Designing a nanobody against a LytR/AlgR family response regulator

The target is a LytR/AlgR family response regulator transcription factor from Bacteroidota.

Target sequence, possibly a single domain of the protein: MIRINLNEISYIESLSDYLKIHTSSNPVVIRETISNIEKELPDSKFIRTHRSFIVSLAALESYTNEYLEVKGKAIPISRSYKSSVLEKLEKWSVQ

Starting nanobody, numbered sequentially along the chain: QVQLQESGGGLVQAGGSLRLSCAASGNTFSLFAHGWYRQAPGKEREFVAAIDTDGDPIYADSVKGRFTISRDNAKNTVYLQMNSLKPEDTAVYYCASENKRYWGQGTQVTVSS

Computed backbone of the complex, before any changes:
Amino acid sequence: MIRINLNEISYIESLSDYLKIHTSSNPVVIRETISNIEKELPDSKFIRTHRSFIVSLAALESYTNEYLEVKGKAIPISRSYKSSVLEKLEKWSVQ
Amino acid sequence: QVQLQESGGGLVQAGGSLRLSCAASGNTFSLFAHGWYRQAPGKEREFVAAIDTDGDPIYADSVKGRFTISRDNAKNTVYLQMNSLKPEDTAVYYCASENKRYWGQGTQVTVSS
């Protein structure tokens, strides 16, 4: 089991049977499903935007109805996740 | 809706090479990682290679050093260059996208001794 500082995670990308965990330093590749890793992450700090992506709210730079911006990369929001994403972004934008 | 179509399979002698292509429909190709799987008769479908949105690849240990995955976002196409082919590489090869949501029909690769 790899121990990763949650504060360093920017987003997680599904890569077939693997996950690429993008961090503030080098990315980490693990053999795990995105659904399983989602269960291990604090719901208050991470948001599932797509069957292929999880985003750290601490790393979120901006967003639109279609994308979240993280580390200069546009991360898509799928239709099936849009309602949950909008709910979390409302809470995120409370300053 | 994404459609994936593999091509480039065939019969080749051991030690030979083949290049597989997977053409994707639509305009979302560049947003996702893509991968190749294979399935031999009587066996489970197994991971071969994947390439992320930055073009960084990963490989199954059994193909590392012999296979190269690449992508061309302008052509909406993923490639698998297969060198030093062995009879145990014989399988139907499938491309997959969006965390295995979409699959191609498969292309047969047969490696004879």
């Amino acid at each position: 089991m790899i121990r990763i500082n949650l504060n360093e995670i920017s987003y997680i990308e599904s890569l077939s049977d693997y996950l690429k965990i993008h961090t503030s330093s080098n990315p980490v590749v693990i053999r795990e499903t995105i659904s399983n890793i989602e269960k291990e992450l604090p719901d208050s700090k991470f948001i599932r935007t797509h069957r292929s992506f999880i985003v750290s709210l601490a790393a979120l730079e901006s967003y639109t109805n279609e994308y979240l911006e993280v580390k200069g990369k546009a991360i898509p929001i799928s239709r099936s996740y849009k309602s949950s994403v909008l709910e979390k972004l409302e809470k995120w934008s409370v300053q | 809706q994404v459609q994936l179509q593999e091509s480039g399979g065939g019969l080749v002698q051991a030690g030979g090479s083949l290049r597989l292509s997977c053409a994707a429909s639509g305009n979302t190709f560049s947003l996702f990682a893509h991968g190749w799987y294979r399935q031999a008769p009587g066996k489970e479908r197994e991971f071969v290679a994947a390439i992320d949105t930055d073009g960084d690849p990963i490989y199954a240990d059994s193909v590392k050093g012999r296979f190269t995955i690449s992508r061309d976002n302008a052509k909406n196409t993923v490639y698998l260059q297969m060198n030093s082919l062995k009879p145990e590489d014989t399988a139907v090869y499938y491309c997959a996208s969006e965390n295995k949501r979409y699959w191609g029909q498969g292309t047969q690769v047969t490696v004879s001794s």

Every structure and binding outcome here is a computer prediction, and none has been measured in the lab.

What does Asn99Tyr do in the binder's CDR3? Predicted affinity falls. Asn99 rests against the target's Ser14 and hydrogen bonds with that serine and with Arg51. With tyrosine there, the nanobody can no longer be placed reliably on the target, perhaps because a large ring does not fit where a small amide did. The starting design remains the running best.

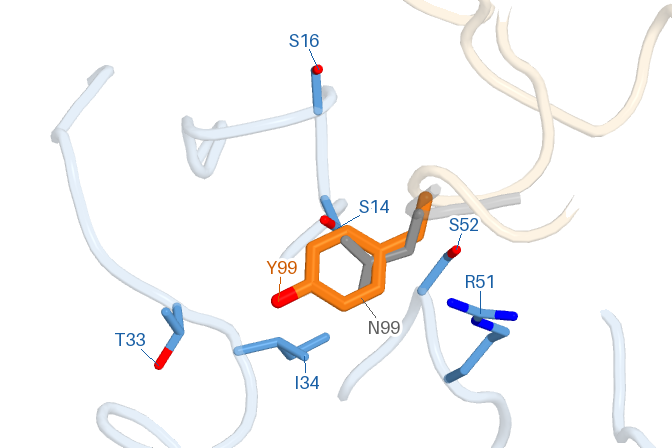
Asn99Tyr, with the old side chain in gray, the new one in orange, and target residues including Ser14, Arg51 and Ser52 in blue. The close-ups each come from a single predicted structure, whose polar contacts are dashed; only those that persist from model to model count as bonds in the text.

How does Asp56Asn fare in CDR2? It is predicted to weaken binding and is dropped. Asp56 forms a salt bridge with the target's Lys20, and asparagine has nearly the same shape without the charge. The variant has no dependable binding pose, which suggests that the charge helps hold the starting design in place.

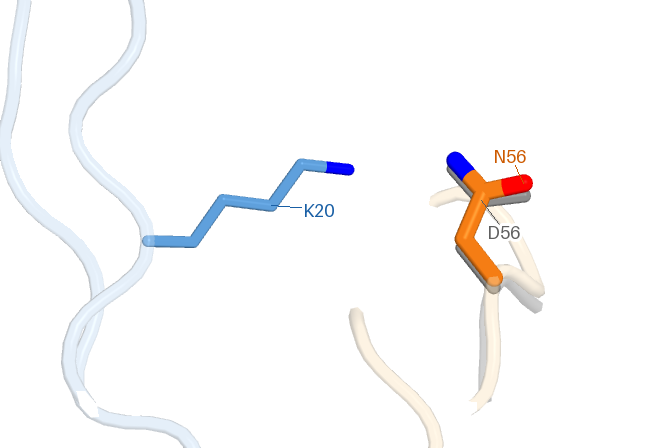
Asp56Asn, shown with the target's Lys20.

What about Ile58Phe + Asn99Gln, in CDR2 and CDR3? The pair makes a poorer predicted binder, and neither replacement is kept. Ile58 lies against the target's Leu15 and Tyr18, while Asn99 bonds to its Ser14 and Arg51. The new complex is too uncertain to read contacts from, and either replacement, or both, could be responsible.

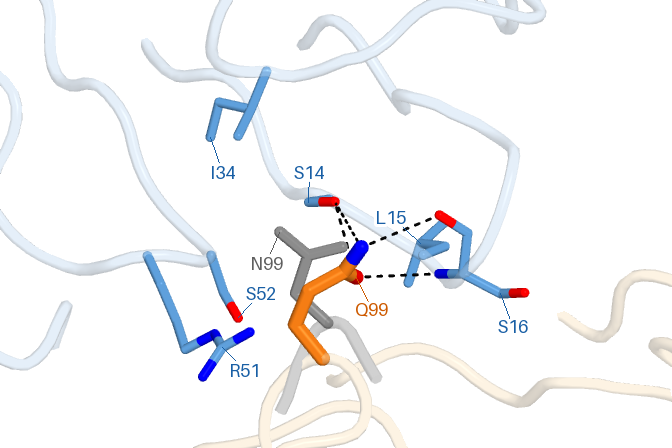
Asn99Gln among target residues including Ser14, Leu15 and Arg51.

What happens with Asp52Trp + Glu98Gln, in the same two loops? Predicted affinity rises, and this becomes the running best. The binder's Asp52 has a salt bridge to the target's Lys20, but also sits near the like charge of its Glu13. Tryptophan removes that repulsion and spreads its broad ring over the target's strand residues Glu13, Ser14, Leu15, Tyr18, Leu19 and Lys20. The binder's Asp54 switches its salt bridge from the target's Lys73 to Lys20.

In CDR3, Glu98 offers only a backbone hydrogen bond to the target's Arg51. Neutral Gln98 hydrogen bonds with the target's Glu13, Ser14 and Ser52 and touches its Leu15 and Phe53. Both replacements plausibly make Glu13 easier to approach, though this trial cannot divide the credit.

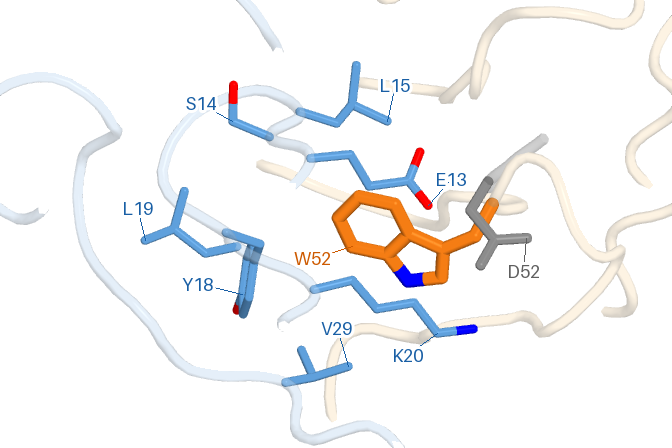
Asp52Trp with target residues including Glu13, Leu15, Tyr18 and Lys20.

How does Ile58Phe do alone on this new background? The result is expected to be a stronger binder and is carried forward. Ile58 now touches only the target's Tyr18, whereas phenylalanine reaches its Val29 too, probably covering more of that hydrophobic patch. The earlier loss alongside Asn99Gln may therefore have come from position 99, although the background has also changed.

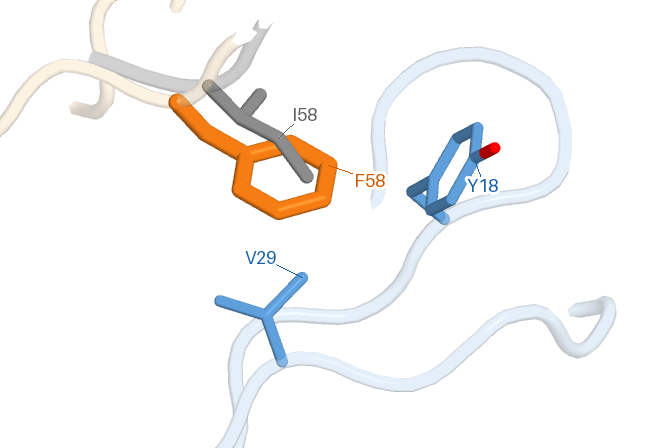
Ile58Phe beside the target's Tyr18 and Val29.

What comes of Asp54Gln + Gln98Tyr? Predicted affinity is about the same, so the running best stands. At binder position 54, the salt bridge to the target's Lys20 becomes a hydrogen bond. Tyr98 gives up glutamine's hydrogen bonds and leans on the target's His50. Elsewhere, the binder's Tyr37 and Thr53 gain hydrogen bonds to the target's Asp17 and Lys73 respectively, so gains may be offsetting losses.

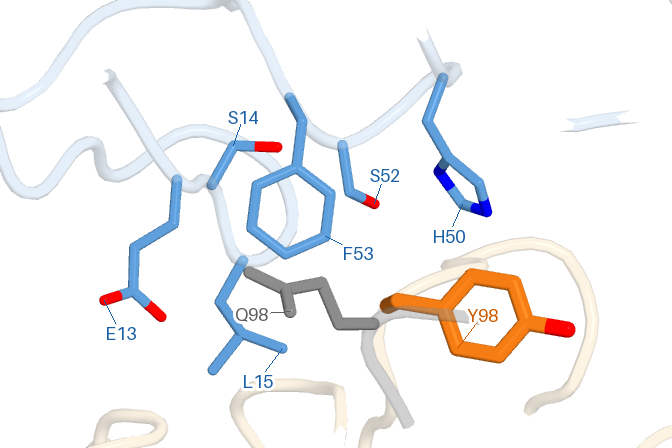
Gln98Tyr with target residues including Glu13, Ser14, His50 and Phe53.

What is the effect of Ser30Lys + Phe32Leu in CDR1? The predicted effect is strongly negative, and the pair is discarded. Neither serine nor lysine at binder position 30 keeps steady contact with the target. Phe32, however, nestles against the target's His50, Phe53 and Pro76, and leucine retains only Phe53. Losing the ring is the likelier cause, though the two replacements are not separated here.

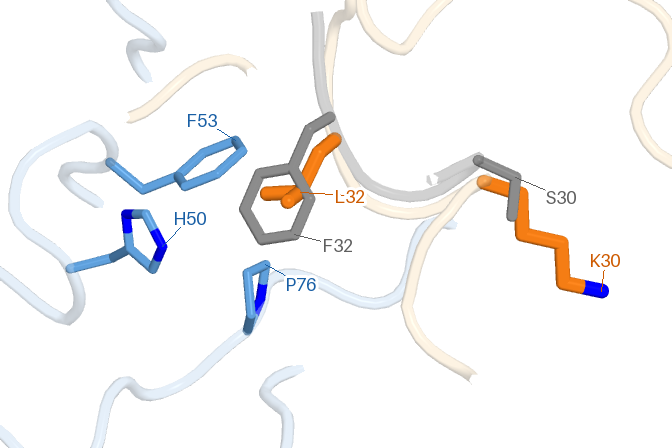
Ser30Lys + Phe32Leu with the target's His50, Phe53 and Pro76.

How does CDR2 respond to Thr53Asn? Predicted affinity falls sharply, so threonine stays. The binder's Thr53 hydrogen bonds to the target's Glu13 through both backbone and side chain, and touches the target's Phe53. Asparagine keeps the backbone bond and finds the target's Tyr11 and Lys73, but loses the side-chain bond to Glu13 and the Phe53 contact. Threonine's compact pairing of hydroxyl and methyl seems to suit this spot better.

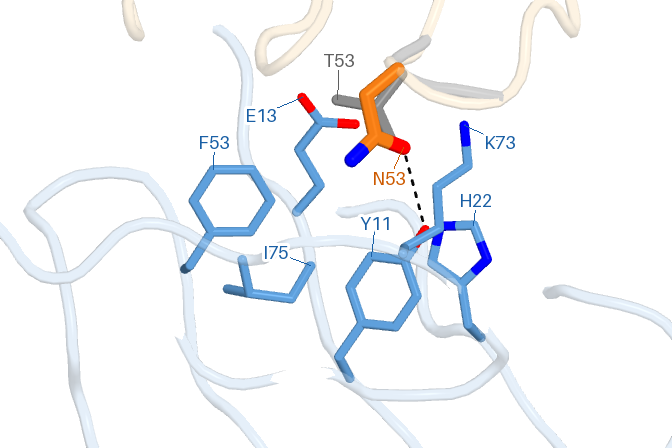
Thr53Asn with target residues including Tyr11, Glu13, Phe53 and Lys73.

Where does Ala33Gln + Asp56Glu lead? This design is expected to be a weaker binder and is set aside. In CDR1, Ala33 only grazes the target's Glu13 and Leu15, while glutamine presses on Leu15 and hydrogen bonds to the backbone of Ser14. The binder's Glu56, though still negative, loses aspartate's salt bridge to the target's Lys20. Length may matter as well as charge, but the added bulk at position 33 could also contribute.

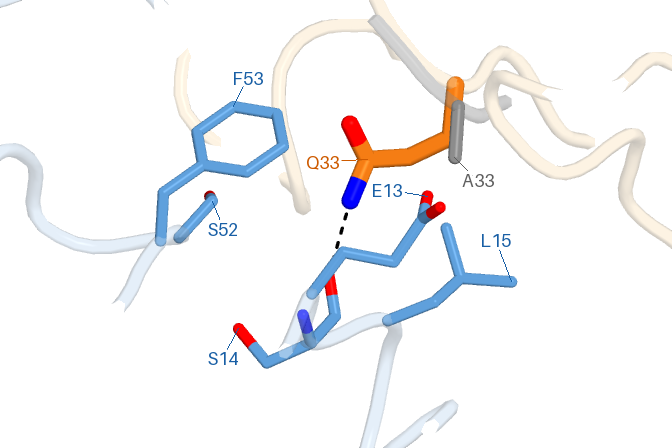
Ala33Gln with target residues including Glu13, Ser14 and Leu15.

What does Thr53Lys do? It gives a much poorer predicted binder and is not kept. A positive charge might seem a natural partner for the target's Glu13, yet lysine keeps only the backbone bond to it, and its long side chain bonds to the backbone of the target's Ala74. As with asparagine, threonine's side-chain bond to Glu13 disappears, which points to that bond as important.

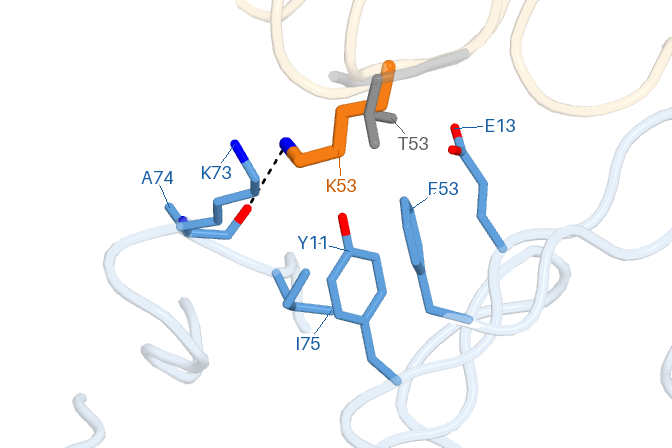
Thr53Lys with target residues including Glu13, Phe53 and Ala74.

How does Ser30Gly fare in CDR1? Predicted binding is essentially unchanged, and the running best keeps its serine. Neither residue makes lasting contact with the target, so removing the side chain appears to cost the interface nothing.

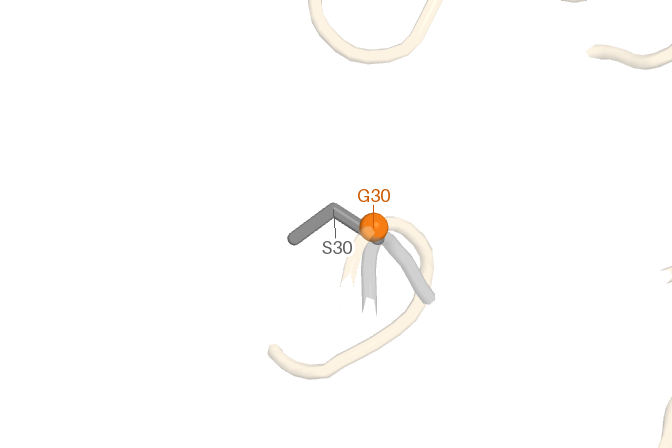
Ser30Gly, with no target residue near enough to be drawn.

What follows from Asp54Asn? It is predicted to weaken binding greatly and is rejected. Asp54 pairs with the target's Lys20 and rests on its His22, whereas asparagine manages only a hydrogen bond to Lys20. The binder's Gln98 also loses its bonds to the target's Glu13 and Ser14. Lost charge may be part of the reason, but probably not all of it, since neutral Gln54 was tolerated alongside Tyr98.

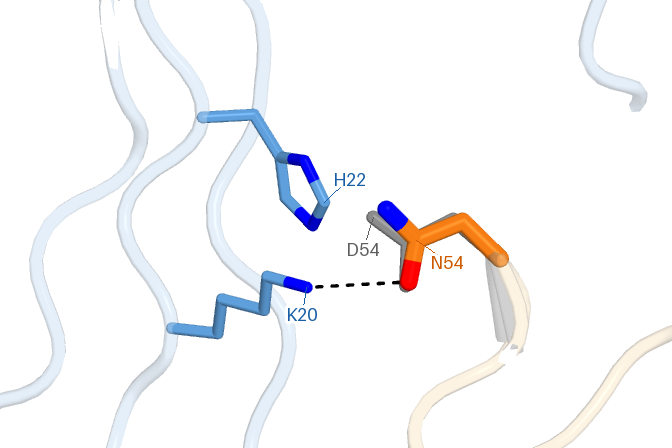
Asp54Asn beside the target's Lys20 and His22.

What about Phe32Leu by itself? Predicted affinity falls steeply, and phenylalanine is retained. Leucine only brushes the target's His50 and Phe53 and no longer reaches its Pro76. This replacement is thus enough for a large loss without Ser30Lys. The target's cluster of rings apparently needs more than a hydrophobic partner, and favors a flat aromatic face.

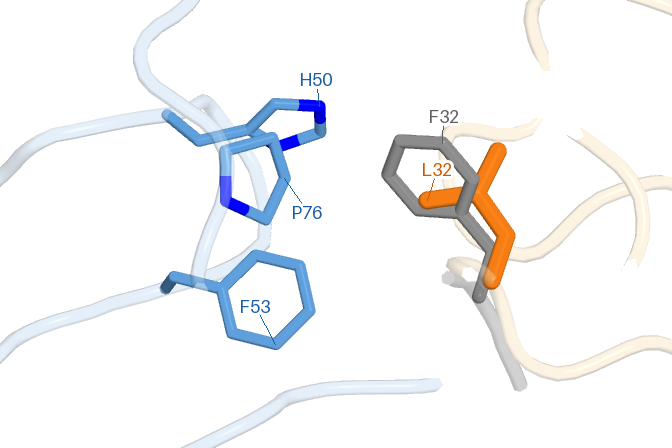
Phe32Leu with the target's His50, Phe53 and Pro76.

What happens when Trp52Asp restores the starting residue? The variant is expected to be a far weaker binder, so tryptophan stays. Trp52 covers the target's Glu13, Ser14, Leu15, Tyr18 and Lys20, and with aspartate no trustworthy pose emerges. This isolates position 52 as important to the running best, probably through both broad packing and the absence of a negative charge beside Glu13.

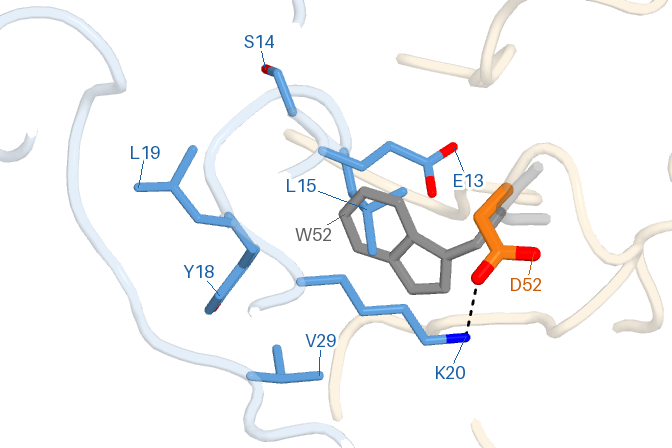
Trp52Asp with target residues including Glu13, Leu15, Tyr18 and Lys20.

How does His34Phe + Asp54Glu turn out? The predicted effect is large and negative, and both are dropped. Either ring at CDR1 position 34 scarcely meets the target's Leu15. Glu54 keeps the salt bridge to the target's Lys20 and bonds to its Tyr11, but brings negative charge close to its Glu13. The binder's Thr53 also loses its backbone bond and packing there. Repulsion is a plausible cause, although Phe34 cannot be cleared.

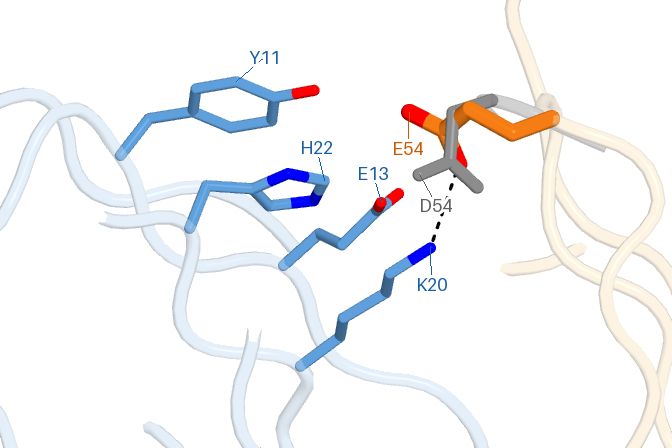
Asp54Glu with the target's Tyr11, Glu13, Lys20 and His22.

And Asp54Ala + Phe58Tyr? Together they make a much poorer predicted binder, leaving the running best as it is. Tyr58 meets the target's Tyr18 and Val29 just as phenylalanine does. Ala54 cannot form the salt bridge to the target's Lys20, and the binder's Gln98 again loses its bonds to the target's Glu13 and Ser14. The resemblance to Asp54Asn implicates position 54, without ruling out a cost from the added hydroxyl.

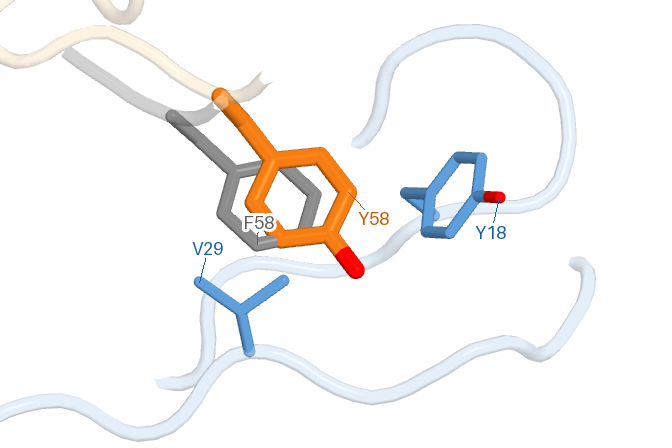
Phe58Tyr beside the target's Tyr18 and Val29.

What does Lys100Gln do in CDR3? It is predicted to strengthen binding and joins the running best. Both residues only skim the target's Arg51, so their own contacts do not explain the gain, though removing a positive charge near arginine may help. Elsewhere, the binder's framework Tyr37 trades a hydrogen bond to the target's Ser16 for bonds to its Asp17 and Leu15 backbone, and the binder's Ala96 settles against that leucine.

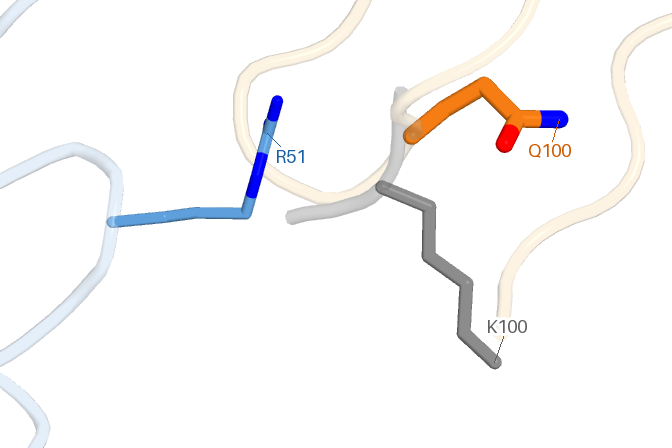
Lys100Gln, shown with the target's Arg51.

What comes of Gln98Gly + Arg101Glu, also in CDR3? Predicted affinity rises, and both are carried forward. Glycine gives up glutamine's side-chain contacts but keeps the backbone hydrogen bonds to the target's Arg51 and Ser52. The binder's Arg101 hardly reaches Arg51, whereas Glu101 lies against it. Swapping a like charge for an opposite one may be the benefit, but no salt bridge is seen, and neither replacement is tested alone.

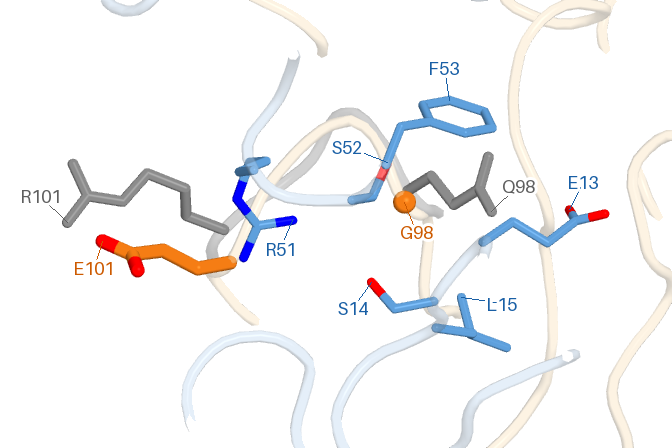
Gln98Gly + Arg101Glu with target residues including Glu13, Ser14, Arg51 and Ser52.

The best design overall carries Asp52Trp + Ile58Phe + Glu98Gly + Lys100Gln + Arg101Glu. It is expected to be a far stronger binder than the starting nanobody, and its interface is predicted with confidence.

Its sequence: QVQLQESGGGLVQAGGSLRLSCAASGNTFSLFAHGWYRQAPGKEREFVAAIWTDGDPFYADSVKGRFTISRDNAKNTVYLQMNSLKPEDTAVYYCASGNQEYWGQGTQVTVSS

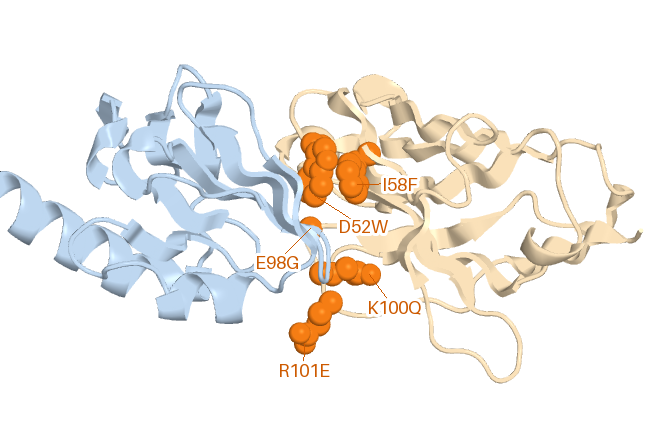
The whole final complex, with the target in pale blue, the binder in pale orange, and side chains that differ from the start as orange spheres.

For this target, the predictions favor aromatic side chains at three binder positions. Trp52 covers the target's strands around Leu15, Tyr18 and Lys20, Phe58 extends the coverage over Tyr18 and Val29, and Phe32 fits against the target's His50, Phe53 and Pro76. The binder's small Ala33 and Ala96 touch the target's Leu15, while its framework Tyr37 and Phe47, never varied here, meet the target's Ser16 to Tyr18.

Among polar contacts, the predictions favor short side chains in CDR2: Thr53 to hydrogen bond with the target's Glu13, and Asp54 and Asp56 to pair with its Lys20. In CDR3, they favor backbone hydrogen bonds to the target's Arg51 and Ser52, with neutral glutamine at binder position 100 and the combination of Gly98 and Glu101. Binder position 30 appears to contribute little.

The predictions argue against shrinking the binder's Phe32 to leucine, lengthening its Thr53, or placing an acid close to the target's Glu13. Replacing the aspartate at binder position 54 or 56 never comes with a predicted gain, and larger residues at position 99, tried only on the starting design, appear only in poorer predicted binders. Positive charge near the target's Arg51 also seems best avoided.